The target is a tail assembly chaperone protein.

Target sequence: MDKKLLDALAAKAEQRKADKAKAKQFEVGGQMLDFVKIGHTAQLDAYEAFIEASGNVSTSLSIAAQVIYDCCPALQEPALHAALGITDPYDTVWALMSVREVNVLGQQIFAWLELLPEDENAKAEQDPAKN

Starting nanobody, numbered sequentially along the chain: QVQLQESGGGLVQAGGSLRLSCAASGSKLRISRLTWYRQAPGKQREWVATMTYYGKKNYASSVEGRFTLSRDNAKNTVYLQMNSLKPEDTAVYYCNLYQDLQKYWGQGTQVTVSS

The predicted pose of the binder on its target:
Amino acid sequence: MDKKLLDALAAKAEQRKADKAKAKQFEVGGQMLDFVKIGHTAQLDAYEAFIEASGNVSTSLSIAAQVIYDCCPALQEPALHAALGITDPYDTVWALMSVREVNVLGQQIFAWLELLPEDENAKAEQDPAKN
Amino acid sequence: QVQLQESGGGLVQAGGSLRLSCAASGSKLRISRLTWYRQAPGKQREWVATMTYYGKKNYASSVEGRFTLSRDNAKNTVYLQMNSLKPEDTAVYYCNLYQDLQKYWGQGTQVTVSS
Repeated sequence: MDKKLLDALAAKAEQRKADKAKAKQFEVGGQMLDFVKIGHTAQLDAYEAFIEASGNVSTSLSIAAQVIYDCCPALQEPALHAALGITDPYDTVWALMSVREVNVLGQQIFAWLELLPEDENAKAEQDPAKN
Repeated sequence: QVQLQESGGGLVQAGGSLRLSCAASGSKLRISRLTWYRQAPGKQREWVATMTYYGKKNYASSVEGRFTLSRDNAKNTVYLQMNSLKPEDTAVYYCNLYQDLQKYWGQGTQVTVSS
């Protein structure tokens, strides 16, 4: 009896593991690059840090840049760091992206990681007159 | 003001282990990125390992599998456990803290690995 439930739950777990490996493309420096999810625990930790940083622009941007880097294998290539003259790998993001671009992509990544409501937060922020 | 203090360096024989510490004051590790660099005499500074704001760890290929980062938030300290040390690991090791789009440096600690 419980074997069928066990098998269904195991299949769900395998599906979620495959979904974690699923790539999505975002634009960085004029190029569409593959992004991969960074693991459930790291995603939650990054989101908690992002919420805690609400209202602190420098901290929020630092978190966004780190998430962009960690989710994008192309940015992690040593050959790219060498070509850009970069010693700190996490400086790669700032060599390729403006502050505005980091802010926008960071939020898109958190939505992609299913940690931010995409439409309802944007809709609520865009309609303050209902308060 | 942000201040960083490295410790744990010393002389060790090849194959040995050391644990470096980087204690931060004037900043919380929770809102910063901490990176270890090393510099041997006459060479350029080399990236070794990074712990992100949210605890993700990345290592240079030359040390991966031998070096391990850990963090103690209560002590506001990051550790670099260095195992299977080689003579080519001999360098001054620096910790660096990235916070609020700025970088802060410690004074460094000497690691010497004898053959």

Nothing here is measured: every structure and every effect on binding is a model's prediction.

## Round 1: positions 31 and 98

Is the nanobody with I31->E and Y98->F an upgrade over the starting baseline? Prediction: yes, it's an upgrade.

In CDR3, Y98 hydrogen-bonds to target W94, whereas F98, lacking the hydroxyl, packs against it. Two aromatic rings may simply suit each other here. In CDR1, position 31 only grazes target T59 either way. The credit cannot be divided, and both mutations enter the baseline.

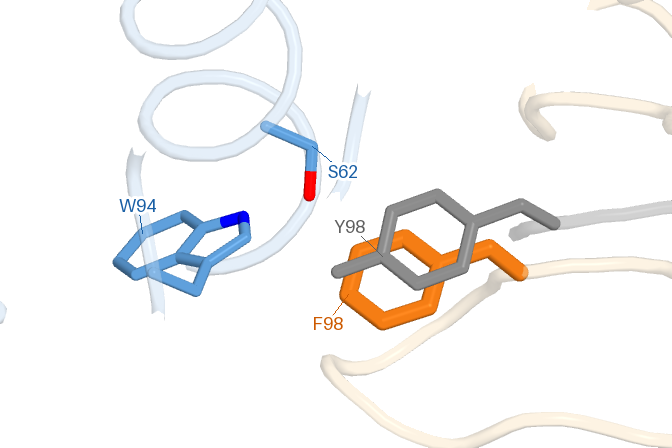
Y98->F near target S62 and W94, with the old side chain gray, the new one orange and target residues blue. Each close-up shows one of several predicted models, with close polar atoms joined by dashes; some don't hold up in repeat predictions, and the text doesn't count them.

## Round 2: positions 53 and 54

With Y53->R and Y54->R, is binding tightened or loosened? Prediction: greatly loosened, by the look of it.

In CDR2, Y53 lies against target T59, S62, I63 and Q66. Y54 rests on target D45, A46, I63, Q66 and V67, hydrogen-bonding to D70 and the backbone of Q66 and V67. With two arginines, the model cannot place the nanobody reliably. Flexible, charged chains probably replace these rings poorly, even with acids nearby. The baseline stays.

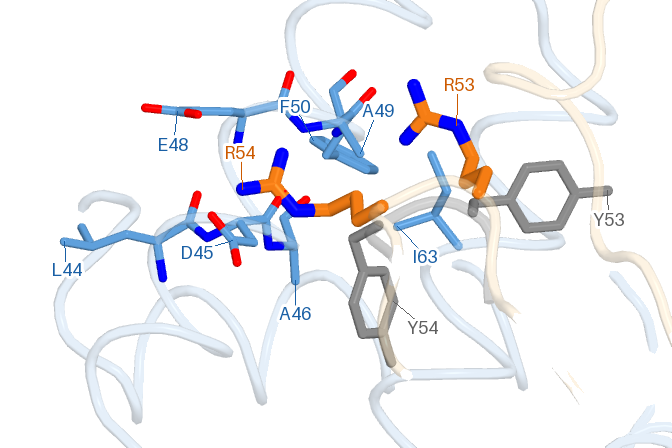
Y53->R and Y54->R, laid onto the earlier pose, near target D45, A46, E48, A49 and I63.

## Round 3: positions 35 and 53

Are T35->Y and Y53->T bad news for binding? Prediction: yes, binding suffers badly.

Y35 keeps the threonine's contacts with target D88, while T53 gives up the ring's packing and makes only a backbone hydrogen bond to target Q66. Binder R33 loses its salt bridges to target D88 and D91, perhaps crowded by the bulkier Y35. Neither mutation is kept.

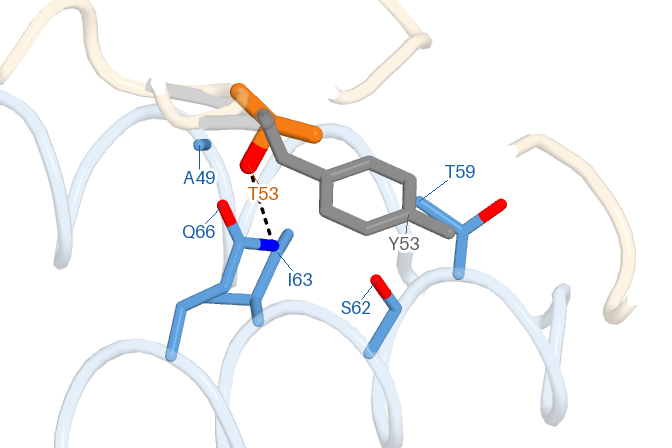
Y53->T near target T59, S62, I63 and Q66.

## Round 4: positions 52 and 54

Do T52->F and Y54->I bring a gain of affinity? Prediction: no, they reduce it sharply.

F52 packs against target Q66 and Y90, as the threonine does. I54 touches only target D45 and A49 and makes none of the tyrosine's hydrogen bonds, suggesting that a hydrophobic side chain alone is insufficient here. The baseline holds.

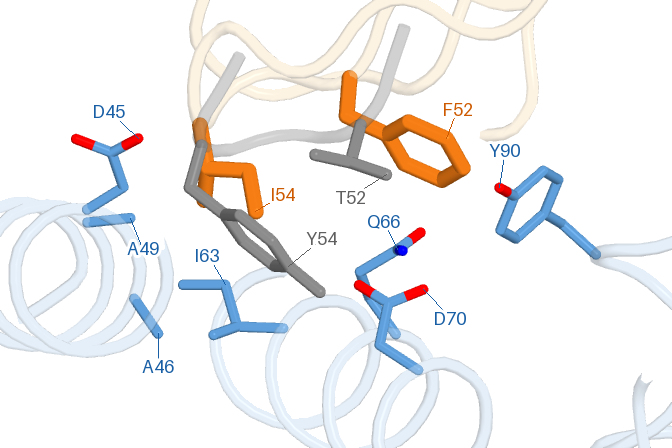
T52->F and Y54->I near target D45, A49, Q66, D70 and Y90.

## Round 5: positions 29 and 32

Is the variant with L29->S and S32->D expected to bind more strongly? Prediction: yes, it appears to.

Neither original CDR1 residue holds a lasting contact, nor does S29. D32, however, hydrogen-bonds to target T59, rests against S62 and bonds to Q66 through its backbone. A carboxylate is a good partner for a threonine hydroxyl, which may explain the gain, though S29 could also contribute. Both are carried forward.

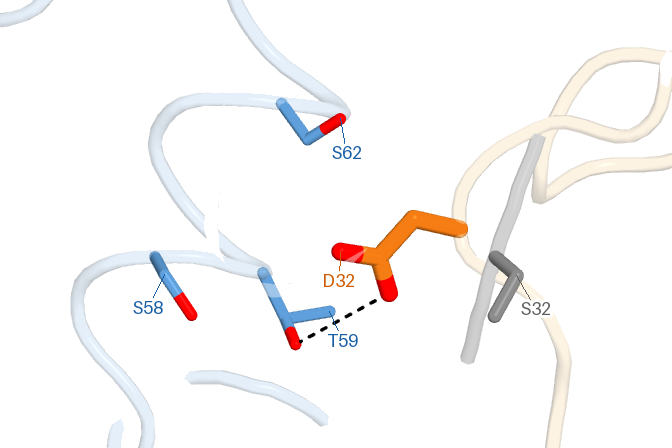
S32->D near target S58, T59 and S62.

## Round 6: positions 32 and 50

Is D32->M with T50->N an upgrade over the baseline? Prediction: no, it's a large downgrade.

M32 loses all the aspartate's contacts, and its side chain cannot offer comparable hydrogen bonding. N50, in CDR2, preserves the threonine's bond to target D88 and packing against Y90. The visible damage is mainly at 32, although N50 may share the blame. Both are dropped.

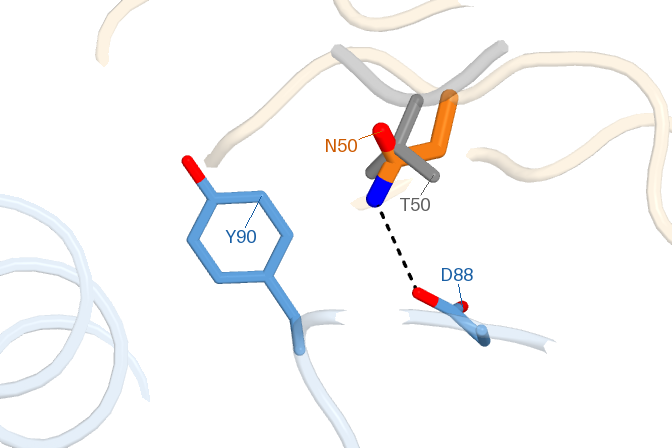
T50->N near target D88 and Y90.

## Round 7: positions 54 and 98

With Y54->F and F98->Y, is binding tightened or loosened? Prediction: loosened, it seems.

A hydroxyl leaves one ring and returns to another. F54 still packs against the target but loses the hydrogen bonds to Q66, V67 and D70. Y98 trades packing on target W94 for a hydrogen bond, undoing a Round 1 mutation. Either could be costly, and the baseline stays.

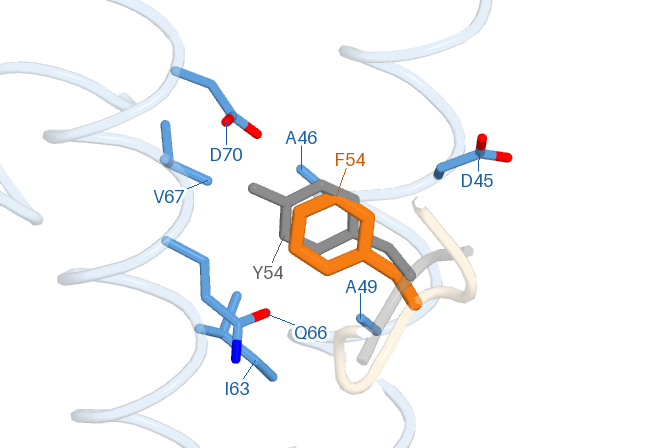
Y54->F near target A49, Q66, V67 and D70.

## Round 8: positions 50 and 52

Do T50->A and T52->D spell bad news for binding? Prediction: yes, it suffers heavily.

A50 no longer engages target D88 or Y90. D52 adds a hydrogen bond to target Q66, but binder T35 loses its bond to target D88, and binder R33 its salt bridge to target D91. The polar network around these acids apparently outweighs the new bond. Neither mutation stays.

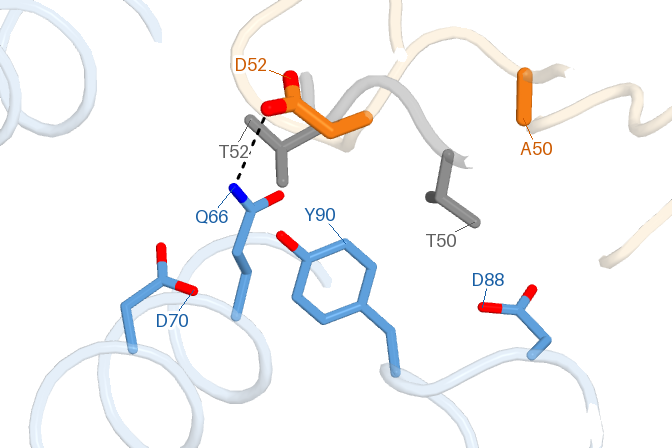
T50->A and T52->D near target Q66, D70, D88 and Y90.

## Round 9: positions 33 and 53

Is R33->Y with Y53->I a gain-of-affinity pair? Prediction: no, it reduces affinity.

Y33 still touches target Q66 but loses the packing on Y90 and, being uncharged, both salt bridges to D88 and D91. I53 retains contact with target I63 and the backbone bond to Q66, so the missing charge is the likelier cause. The baseline is unchanged.

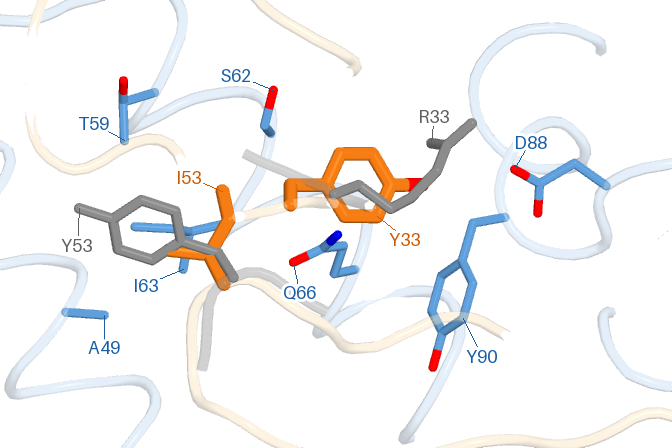
R33->Y and Y53->I near target I63, Q66, D88 and Y90.

## Round 10: positions 50 and 54

Should the variant with T50->L and Y54->F bind more strongly? Prediction: no, it appears to bind far more weakly.

L50 packs against target P89 and Y90 but cannot hydrogen-bond to D88. F54 covers all the tyrosine's packing partners yet makes none of its hydrogen bonds. Packing seems unable to replace these polar links, and both mutations are discarded.

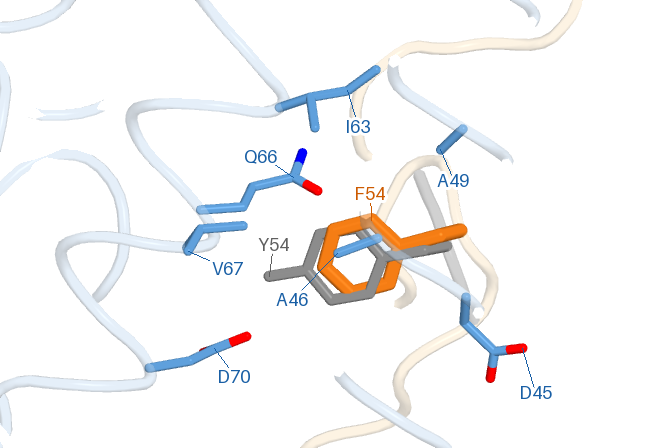
Y54->F near target D45, A46, I63, Q66, V67 and D70.

## Round 11: positions 32 and 53

Is D32->T with Y53->K an upgrade on the baseline? Prediction: no, it's a sideways move.

T32 packs against target T59, S62 and I63 and hydrogen-bonds to S62 and Q66, while K53 loses the tyrosine's hold on the target. A gain may offset a loss, or the ring at 53 may matter little. The baseline remains.

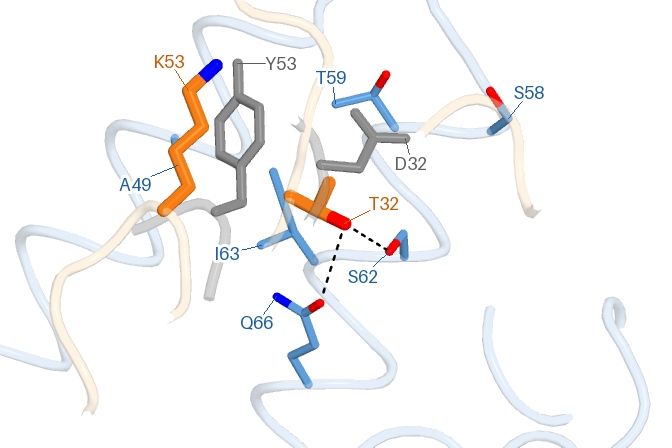
D32->T and Y53->K near target T59, S62, I63 and Q66.

## Round 12: positions 30 and 32

Do R30->Q and D32->F tighten or loosen binding? Prediction: they look to loosen it.

In the baseline, R30 only brushes target E52, and Q30 settles on nothing. F32 forfeits the aspartate's contacts with target T59, S62 and Q66. As with methionine, a large nonpolar group seems ill suited to this polar spot. Neither is adopted.

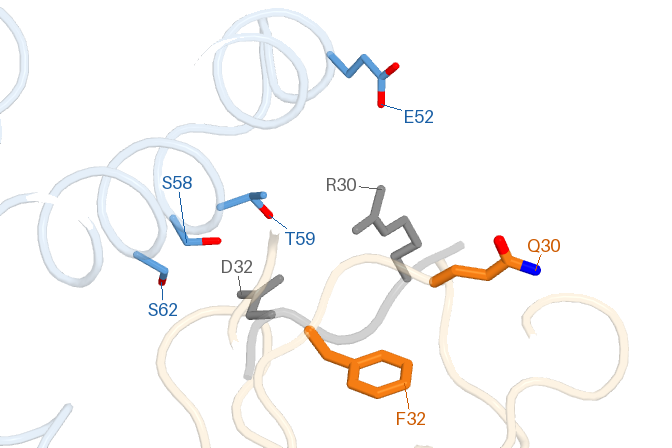
R30->Q and D32->F near target E52, T59 and S62.

## Round 13: positions 33 and 54

Are R33->D and Y54->R bad news for binding? Prediction: yes, very bad news.

No dependable bound arrangement emerges, so the new contacts are unknown. D33 would plausibly be repelled by target D88 and D91, and R54 removes the tyrosine's ring and hydroxyl together. The baseline stands.

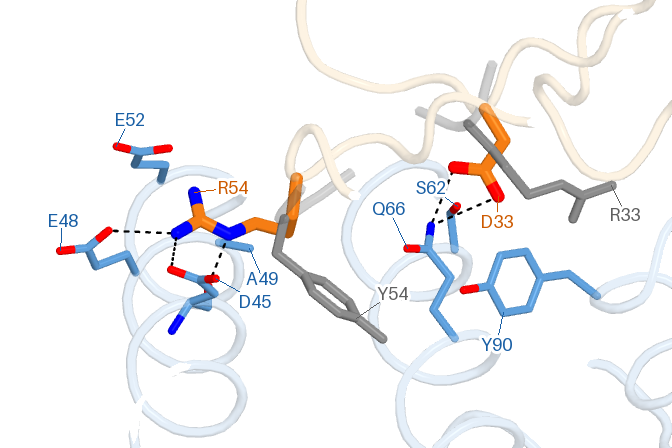
R33->D and Y54->R near target D45, E48, Q66 and Y90.

## Round 14: positions 33 and 103

Do R33->F and K103->R yield a gain of affinity? Prediction: no, affinity falls steeply.

F33 merely skims target Q66 and loses both salt bridges. In CDR3, R103 pairs with target D88 and D91, where the lysine reaches only D91. Yet binder T35 and T50 lose their bonds to target D88, so charge supplied from 103 apparently cannot replace R33. Both mutations are set aside.

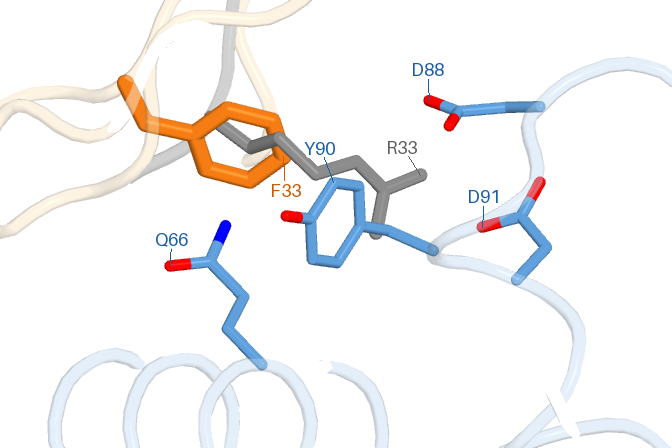
R33->F near target Q66, D88, Y90 and D91.

## Round 15: positions 54 and 100

Is the variant with Y54->S and D100->V expected to bind more strongly? Prediction: no, it appears much weaker.

S54 offers a hydroxyl without the ring's reach, leaving only a hydrogen bond to target Q66. In CDR3, V100 exchanges a bond to target S58 for packing against S58, L61, S62 and W94. That packing probably cannot repay the loss at 54, and the baseline holds.

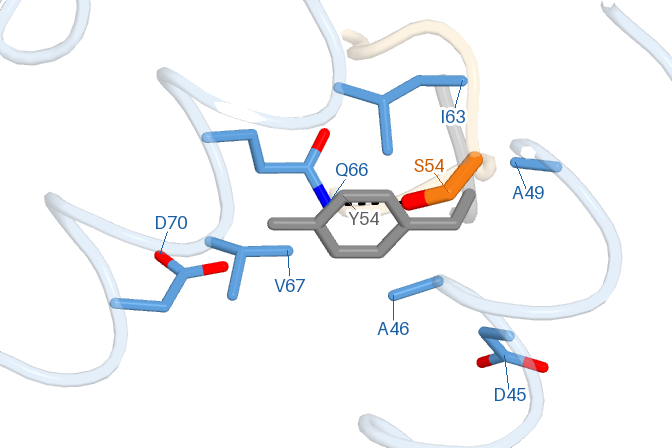
Y54->S near target D45, A46, I63, Q66, V67 and D70.

## Round 16: positions 28 and 53

Is K28->S with Y53->S an upgrade over the baseline? Prediction: yes, it's an upgrade.

S28 gives up the lysine's hydrogen bond to target T59. S53 sheds packing against target A49 and T59, keeps I63 and the backbone bond to Q66, and adds a side-chain bond to Q66. Binder R33 also regains a bond to the backbone of target Y90. These bonds may explain the improvement, though neither mutation is tested alone. Both are kept.

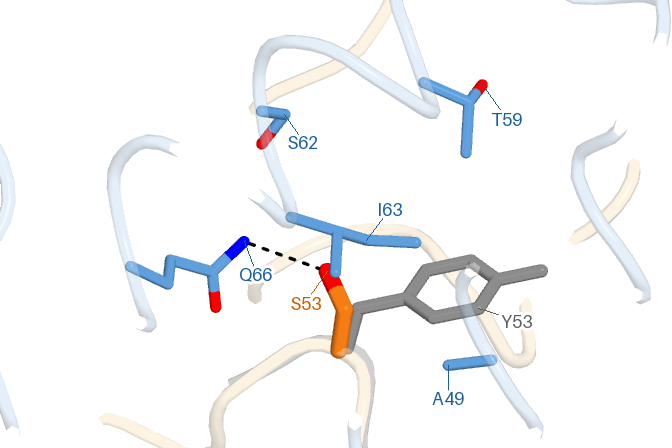
Y53->S near target A49, T59, S62, I63 and Q66.

## What this target wants

The best design carries K28->S, L29->S, I31->E, S32->D, Y53->S and Y98->F, and is predicted to bind far better than the start.

Final nanobody: QVQLQESGGGLVQAGGSLRLSCAASGSSSREDRLTWYRQAPGKQREWVATMTSYGKKNYASSVEGRFTLSRDNAKNTVYLQMNSLKPEDTAVYYCNLFQDLQKYWGQGTQVTVSS

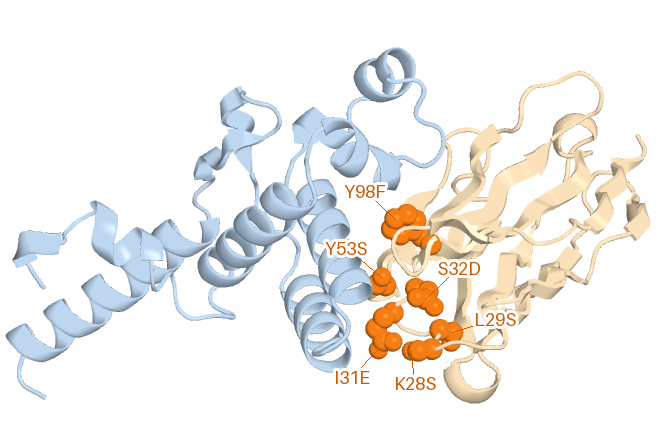
The final complex, with the target pale blue, the binder pale orange and the changed side chains as orange spheres.

Since the mutations come in pairs, preferences at single positions are inferences. The predictions most clearly favor keeping binder Y54, whose ring packs against the target's helices while its hydroxyl can bond near Q66, V67 and D70. They also favor binder R33 facing target D88 and D91, supported by small hydrogen-bonding threonines at binder 35 and 50.

Elsewhere on the binder, they lean toward phenylalanine at 98 against target W94 and a small polar residue at 32, although D32 shows no steady contact in the final complex. Position 53 needs no ring, and serine suits the neighboring target Q66.

The predictions disfavor replacing Y54, removing the positive charge at 33, placing large nonpolar groups at 32, and trading the hydrogen bond at 50 for packing.